A nanobody against a tail assembly chaperone from Microbacterium

The surface covered by the nanobody in this study is made of helices, a flexible-looking stretch near the N-terminus and the short tail at the C-terminus. It belongs to a tail assembly chaperone from Microbacterium sp. ZXX196, and the sequence used may be just one domain of that protein. All structures and binding effects described here come from calculation, not experiment.

Target: MAETAKKRPQDHKPKAPEKVEITIGDRTVPGKKVVVDGIEVRVPDEALDDFELLDDIRGFQDAQDASRLPSLVRRLVGAEWKTVMDGLRDKETGRVGVERASTFVMDLFEALAPNS

Starting nanobody: QVQLQESGGGLVQAGGSLRLSCAASGRTDSLKLMGWFRQAPGKEREFVAAIRLRFGFTKYVDSVKGRFTISRDNSKNTVYLEMNSLKPEDTAVYYCGAAEEPSFSSDFQPAVDYWGQGTQVTVSS

Folding the sequences together gives this model.
Amino acid sequence: MAETAKKRPQDHKPKAPEKVEITIGDRTVPGKKVVVDGIEVRVPDEALDDFELLDDIRGFQDAQDASRLPSLVRRLVGAEWKTVMDGLRDKETGRVGVERASTFVMDLFEALAPNS
Amino acid sequence: QVQLQESGGGLVQAGGSLRLSCAASGRTDSLKLMGWFRQAPGKEREFVAAIRLRFGFTKYVDSVKGRFTISRDNSKNTVYLEMNSLKPEDTAVYYCGAAEEPSFSSDFQPAVDYWGQGTQVTVSS
């Protein structure tokens, strides 16, 4: 039995995202809590059941259309938009860079996806 | 316990095309990213393109955007690099890399857990 050269004892089994209940107005819905790029994000499970999110993902992924990124982030993080934008903002330029936002979205999807 | 096998390299004239393949074998269900890197003589290995296997998100170095396309076939555990409009500056050994947990806080390189042995691409003028 051969093992790879890379040995990171605790990180070969990534943790499933923490299941949480999220209050949205007067509703409580199931969701997941993850930390991506140092930003704690709570994503309702229902946010992933979104046909318009799928359209944004296709445009971003297949057409390399970075202009879909703001809508992607809004659909995923909802009311936490300001917190996420503030966390991604470059303190020197005051801007949220497209590459950082792209990486954030990709990492967020991977952190949320173990149930498929 | 993952092995990567590149194929498709060779000699081609400037303006031509090649398609590289990288087949993964072993315990491939833990892989989340595969990609291509290249190293020209006397230079450091540089990132070329990567694809995240679950959702197919791609990233390219600027010098190959519009000319190279990375794609995947998850049923064969294989990724491809379609290289069009090749230039002599693209001459290099091309390495396949793969990762179980891609860590990208940087825009430049994923962390790579497994490497292939490389395939030579030579573009003559």

Residues are numbered consecutively along each chain, without an antibody numbering scheme. Each round mutates the best design so far and is judged against it. The starting nanobody has no reliably modelled position on the target, so its contacts are unknown.

The first round makes Phe57Leu in the nanobody's CDR2, which is predicted to impair binding. Leucine keeps the hydrophobic character but gives up the broad aromatic face. Neither version docks convincingly, so no lost contact can be identified.

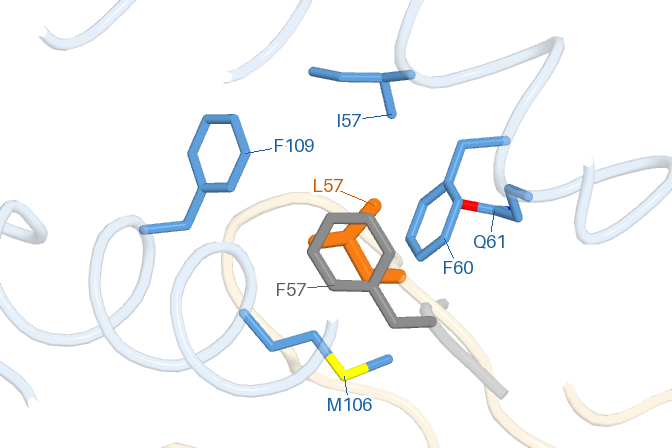
Phe57Leu near target Phe60, Met106 and Phe109, with the old side chain gray, the new one orange and target residues blue. In every panel, a dashed line is a polar contact in that particular model; the discussion ignores those that don't recur across predictions.

With Glu101His in CDR3, predicted binding is about the same. Replacing the negative charge with an imidazole ring leaves the docking uncertain, and the mutation is not kept.

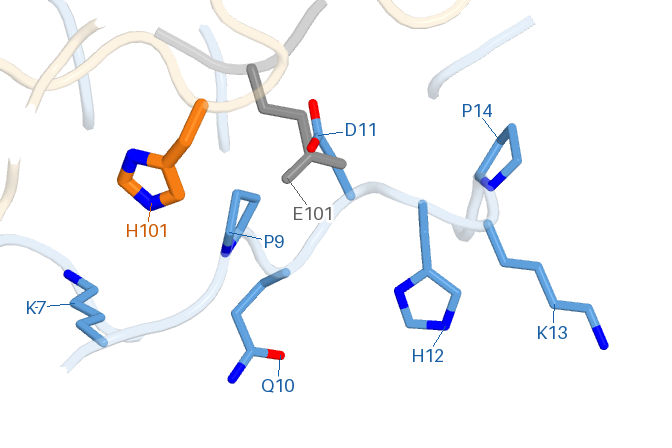
Glu101His with target Lys7, His12 and Lys13.

Lys32Tyr, in CDR1, makes the modelled interaction weaker. A flexible cation becomes a neutral ring, but there is no dependable complex to show whether charge or shape matters.

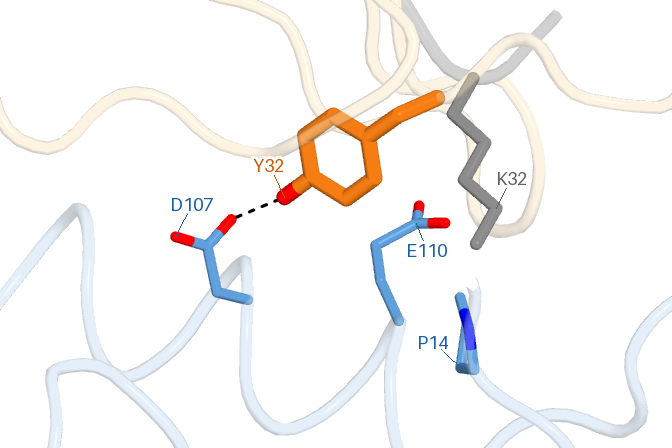
Lys32Tyr with target Pro14, Asp107 and Glu110.

The Arg52His variant, altered in CDR2, is predicted to bind more weakly. Histidine is shorter than arginine and mostly uncharged, and either difference could be responsible, since the placement remains unresolved.

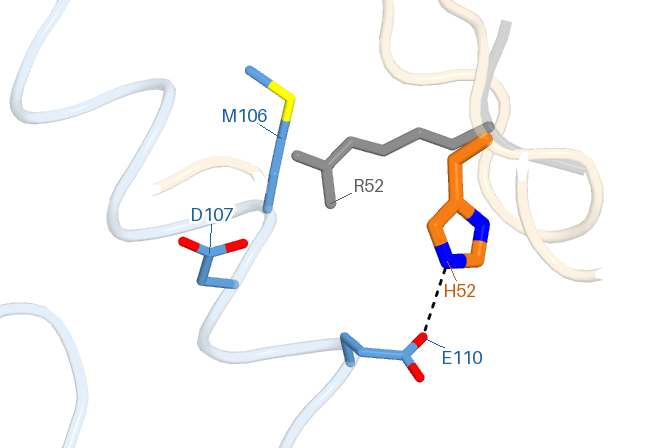
Arg52His with target Met106, Asp107 and Glu110.

Arg54Trp, in the same loop, is also predicted to impair binding. It trades a flexible hydrogen-bond donor for a bulky, rigid ring system, again with no trustworthy contacts to explain the result.

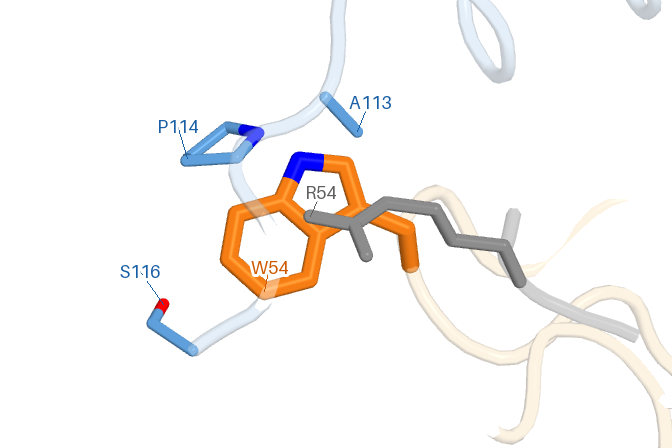
Arg54Trp with target Ala113, Pro114 and Ser116.

The CDR3 pair Glu101Asp/Asp107Ser leaves the modelled interaction essentially unchanged. Shortening one acid and removing another does not settle the nanobody on the target.

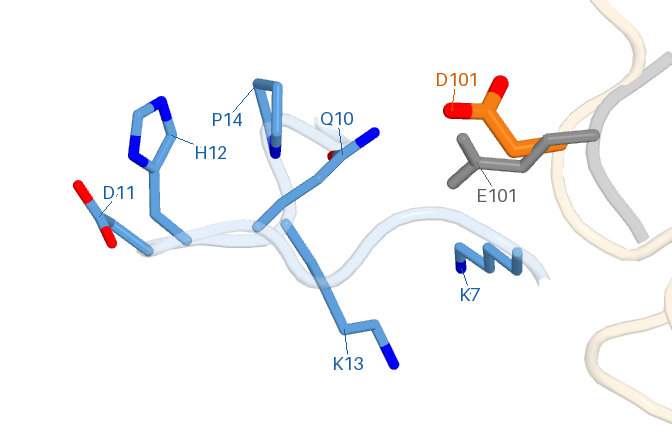
Glu101Asp with target Lys7, His12 and Lys13.

With Phe57Tyr/Asp107Tyr, the modelled interaction gets weaker. One mutation adds a hydroxyl to a CDR2 ring, and the other replaces a CDR3 acid with an aromatic group. Their effects cannot be separated, and the docking is still ambiguous.

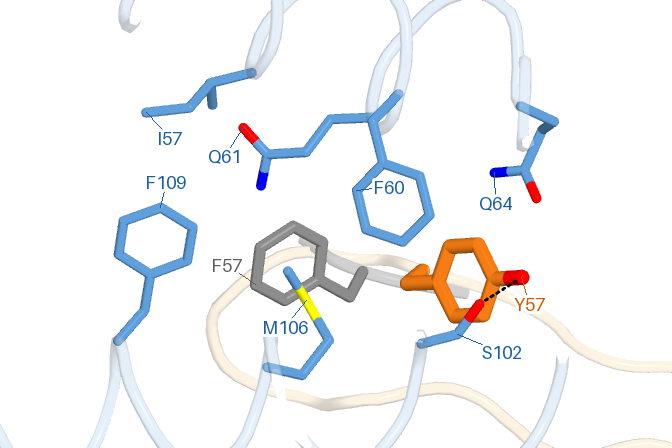
Phe57Tyr with target Phe60, Gln61, Met106 and Phe109.

Gly56Thr, in CDR2, is predicted to bind more weakly. A branched side chain takes up room and restricts the backbone, which may not suit this loop, though no reliable complex supports that reading. The starting sequence remains the best design so far.

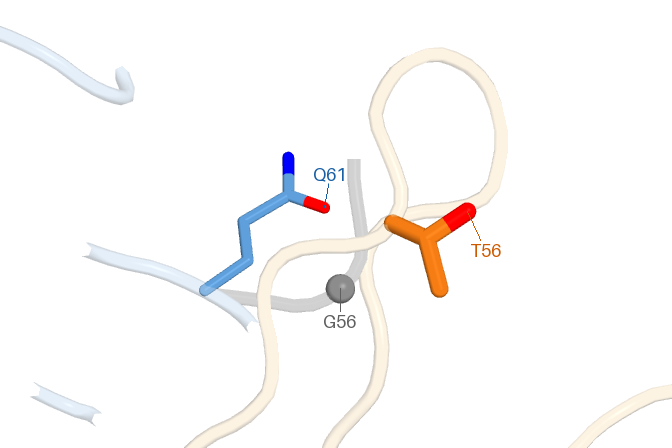
Gly56Thr with target Gln61.

Leu33Glu, in CDR1, is predicted to improve binding and is carried forward. The nanobody now takes up a definable position, yet Glu33 makes no lasting contact with the target, so its contacts do not explain the gain. An indirect effect on loop shape or overall charge is possible.

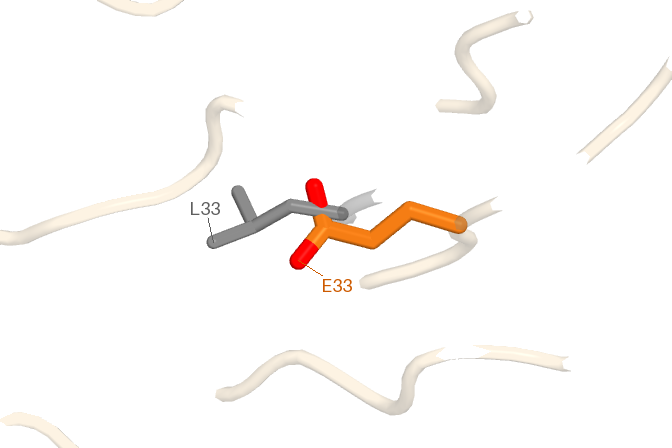
Leu33Glu, with no target residue close enough to be drawn.

Next comes Phe55Leu in CDR2, and the modelled interaction gets stronger. Leucine rests against target Phe109, Glu110 and Ala113, just as phenylalanine did. The backbone hydrogen bonds from nanobody residues 55 and 56 to target Gln61 disappear, while nanobody Thr58 now bonds to that glutamine through both backbone and side chain. Nanobody Arg54 shifts its packing from Ala113 to Glu110, and Phe57 loses touch with Glu110. The smaller side chain seems to fill the same patch while letting the loop reseat itself. Leu55 is kept.

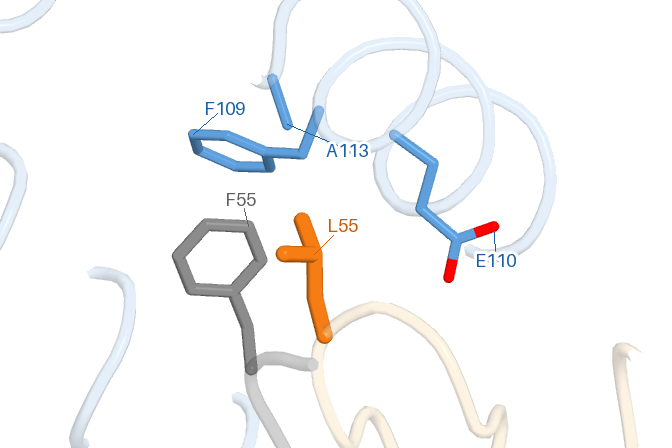
Phe55Leu with target Phe109, Glu110 and Ala113.

Lys32Arg/Thr58His produces no appreciable change in predicted binding. Arg32 grazes target Pro14, where lysine had no steady partner. His58 keeps the hydrogen bonding to target Gln61, adds a bond to its backbone and lies against it, but loses threonine's bond to Gln64. Elsewhere, nanobody Lys59 lets go of target Thr103 and Met106, and Arg54 no longer leans on Glu110. Gains and losses appear to cancel, and the pair is set aside.

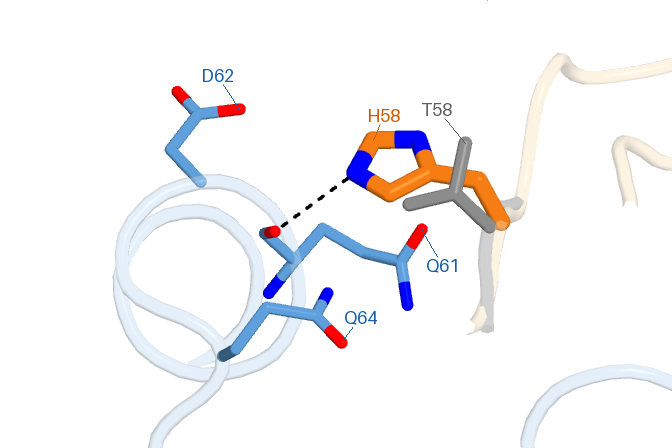
Thr58His with target Gln61, Asp62 and Gln64.

Asp107Ser/Gln109Arg, in CDR3, is likewise predicted to bind about as well as the best design so far. Serine removes a negative charge that sat close to target Glu99, but retains little of the contact with it. Arg109 finds no steady partner, whereas glutamine brushed target Glu3. The nanobody shifts, its Lys59 losing the hydrogen bond to Thr103 and its Phe108 leaving Glu99. Any relief of repulsion may be offset by these losses, and neither mutation is kept.

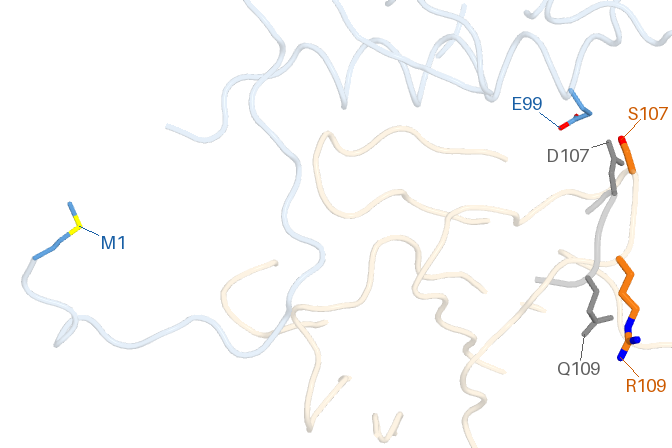
Asp107Ser/Gln109Arg with target Met1 and Glu99.

Lys59Met, in CDR2, is predicted to impair binding. Lysine forms a salt bridge with target Glu99 and a hydrogen bond with Thr103 while lying along Met106. Methionine touches Glu99 and Met106 but supplies neither polar interaction. Nanobody Asp107 gains a backbone hydrogen bond to Glu99, but Thr58 loses its bonds to Gln61 and Arg54 its packing against Glu110. The charged tip of lysine therefore seems to matter beyond its hydrocarbon stem, and Lys59 stays.

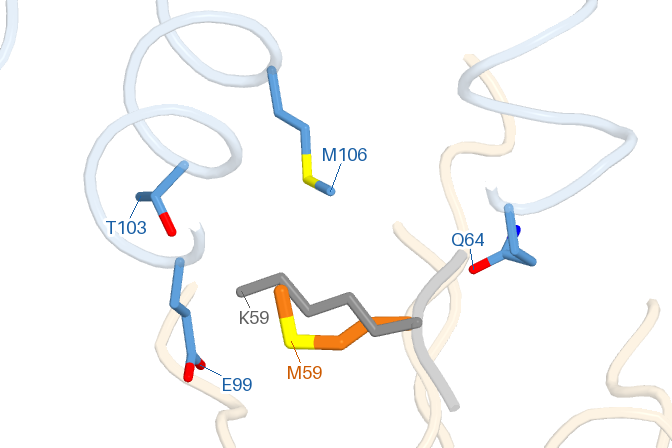
Lys59Met with target Glu99, Thr103 and Met106.

The Lys32Arg/Ser105Gly variant is predicted to bind more tightly and becomes the best design so far. Arg32 now lies against target Pro14 and forms a salt bridge with Glu110, plausibly helped by its longer reach. In CDR3, Gly105 gives up serine's hydrogen bond to target Glu99, and nanobody Asp107 no longer holds its charge close to that acid. Nanobody Phe108 moves from Glu99 onto Arg100 and Thr103. In CDR2, Gly56 regains its backbone bond to Gln61 as Phe57 loses contact with it. Neither mutation is tested alone, and Arg32 brought no net gain alongside His58, so the credit belongs to the pair.

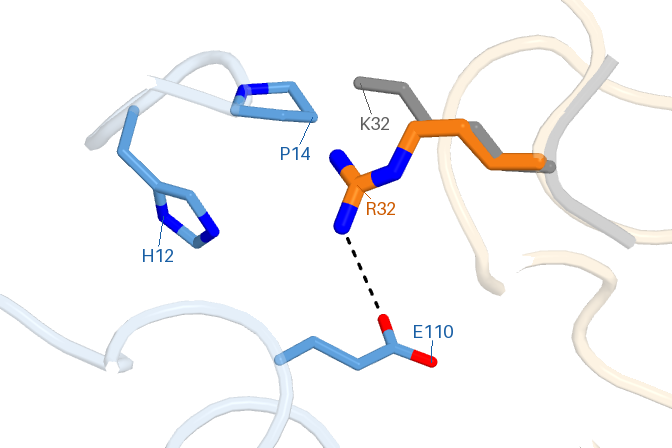
Lys32Arg with target His12, Pro14 and Glu110.

Arg54His leaves predicted binding roughly level and is not adopted. Arginine hydrogen-bonds to the backbone of target Glu110, Ala113 and Pro114, where a helix runs out into the tail. Histidine keeps the bond to Ala113 and settles against Glu110 and Ala113, so packing may compensate for the lost bonds. Nanobody Phe57 also returns to Gln61, while Gly56 loses its bond there.

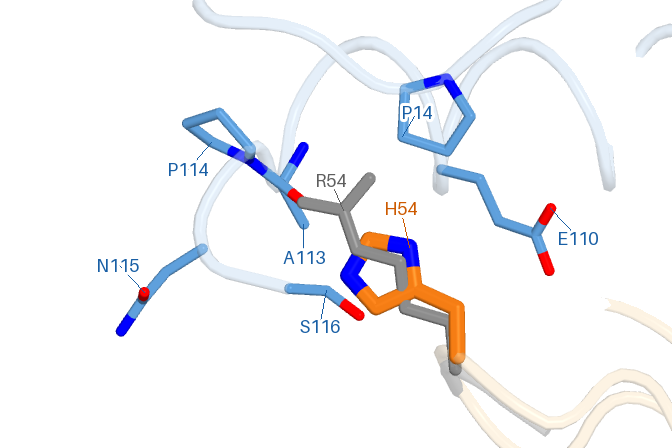
Arg54His with target Glu110, Ala113 and Pro114.

With Gly56Phe, the modelled interaction becomes far weaker, and glycine is retained. The glycine backbone hydrogen-bonds to target Gln61, whereas the variant can no longer be placed reliably at all. Together with the threonine result, this suggests that the position has little room for a side chain or needs a backbone shape that glycine adopts most easily.

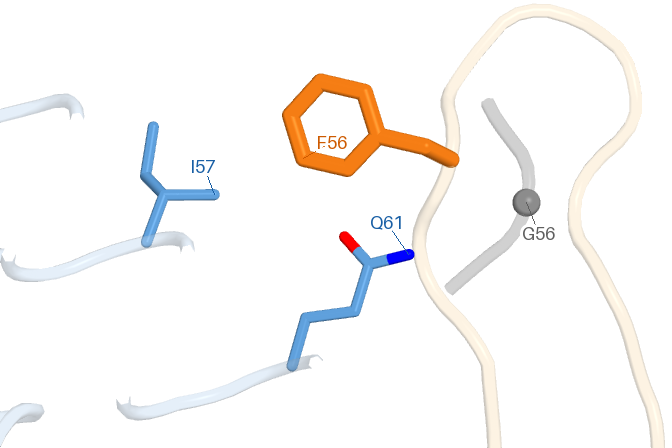
Gly56Phe with target Ile57 and Gln61.

Leu55Thr/Lys59Glu is predicted to bind far more weakly, and it too lacks a credible docked position. Threonine offers less hydrophobic surface to target Phe109 and Ala113 than leucine does. Glutamate would face target Glu99 with a like charge where lysine made a salt bridge. Both are plausible causes, but their shares cannot be told apart.

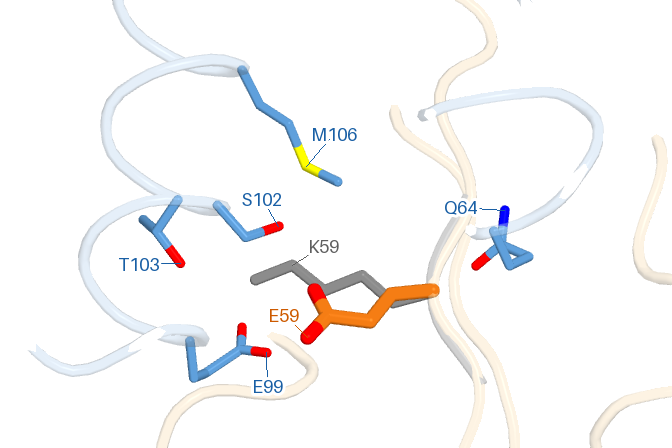
Lys59Glu, laid onto the earlier design's pose, with target Glu99, Thr103 and Met106.

The best design overall carries Lys32Arg/Leu33Glu/Phe55Leu/Ser105Gly. It is predicted to bind far more tightly than the starting nanobody, although its modelled interface is only moderately certain.

Final nanobody: QVQLQESGGGLVQAGGSLRLSCAASGRTDSLREMGWFRQAPGKEREFVAAIRLRLGFTKYVDSVKGRFTISRDNSKNTVYLEMNSLKPEDTAVYYCGAAEEPSFGSDFQPAVDYWGQGTQVTVSS

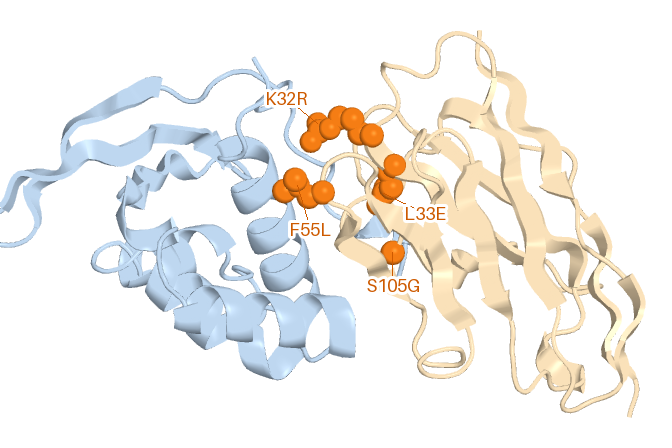
The final complex, with the target pale blue, the nanobody pale orange and the side chains that differ from the start as orange spheres.

The predictions favor an interface centered on CDR2, with hydrophobic side chains over the target's helices. Nanobody Phe57 covers target Phe60, Met106 and Phe109, and Leu55 suits the patch beside Phe109 and Ala113 better than phenylalanine does. Around this core they favor long, positive side chains facing the target's acids: Lys59 at Glu99, Arg52 at Asp107 and Glu110, and Arg32, introduced together with Gly105, at Glu110. Nanobody Gly56 and Thr58 hydrogen-bond to target Gln61, while position 54 accepts arginine or histidine as a donor to the target backbone. Glu33 is favored despite having no steady contact.

In the final model, CDR3 holds the target's N-terminal stretch. Nanobody Glu101 pairs with Lys13, Pro102 and Gln109 make backbone hydrogen bonds to Arg8 and Lys6, and Phe108 sits between that stretch and target Arg100 and Thr103, though no round isolates the worth of these contacts in a settled complex. The predictions argue most clearly against adding a side chain at nanobody position 56 or removing the positive charge at 59, and against combining a small polar residue at 55 with an acid at 59. Less firmly, since the docking was then uncertain, they disfavor tyrosine at 32, histidine at 52, tryptophan at 54 and leucine at 57.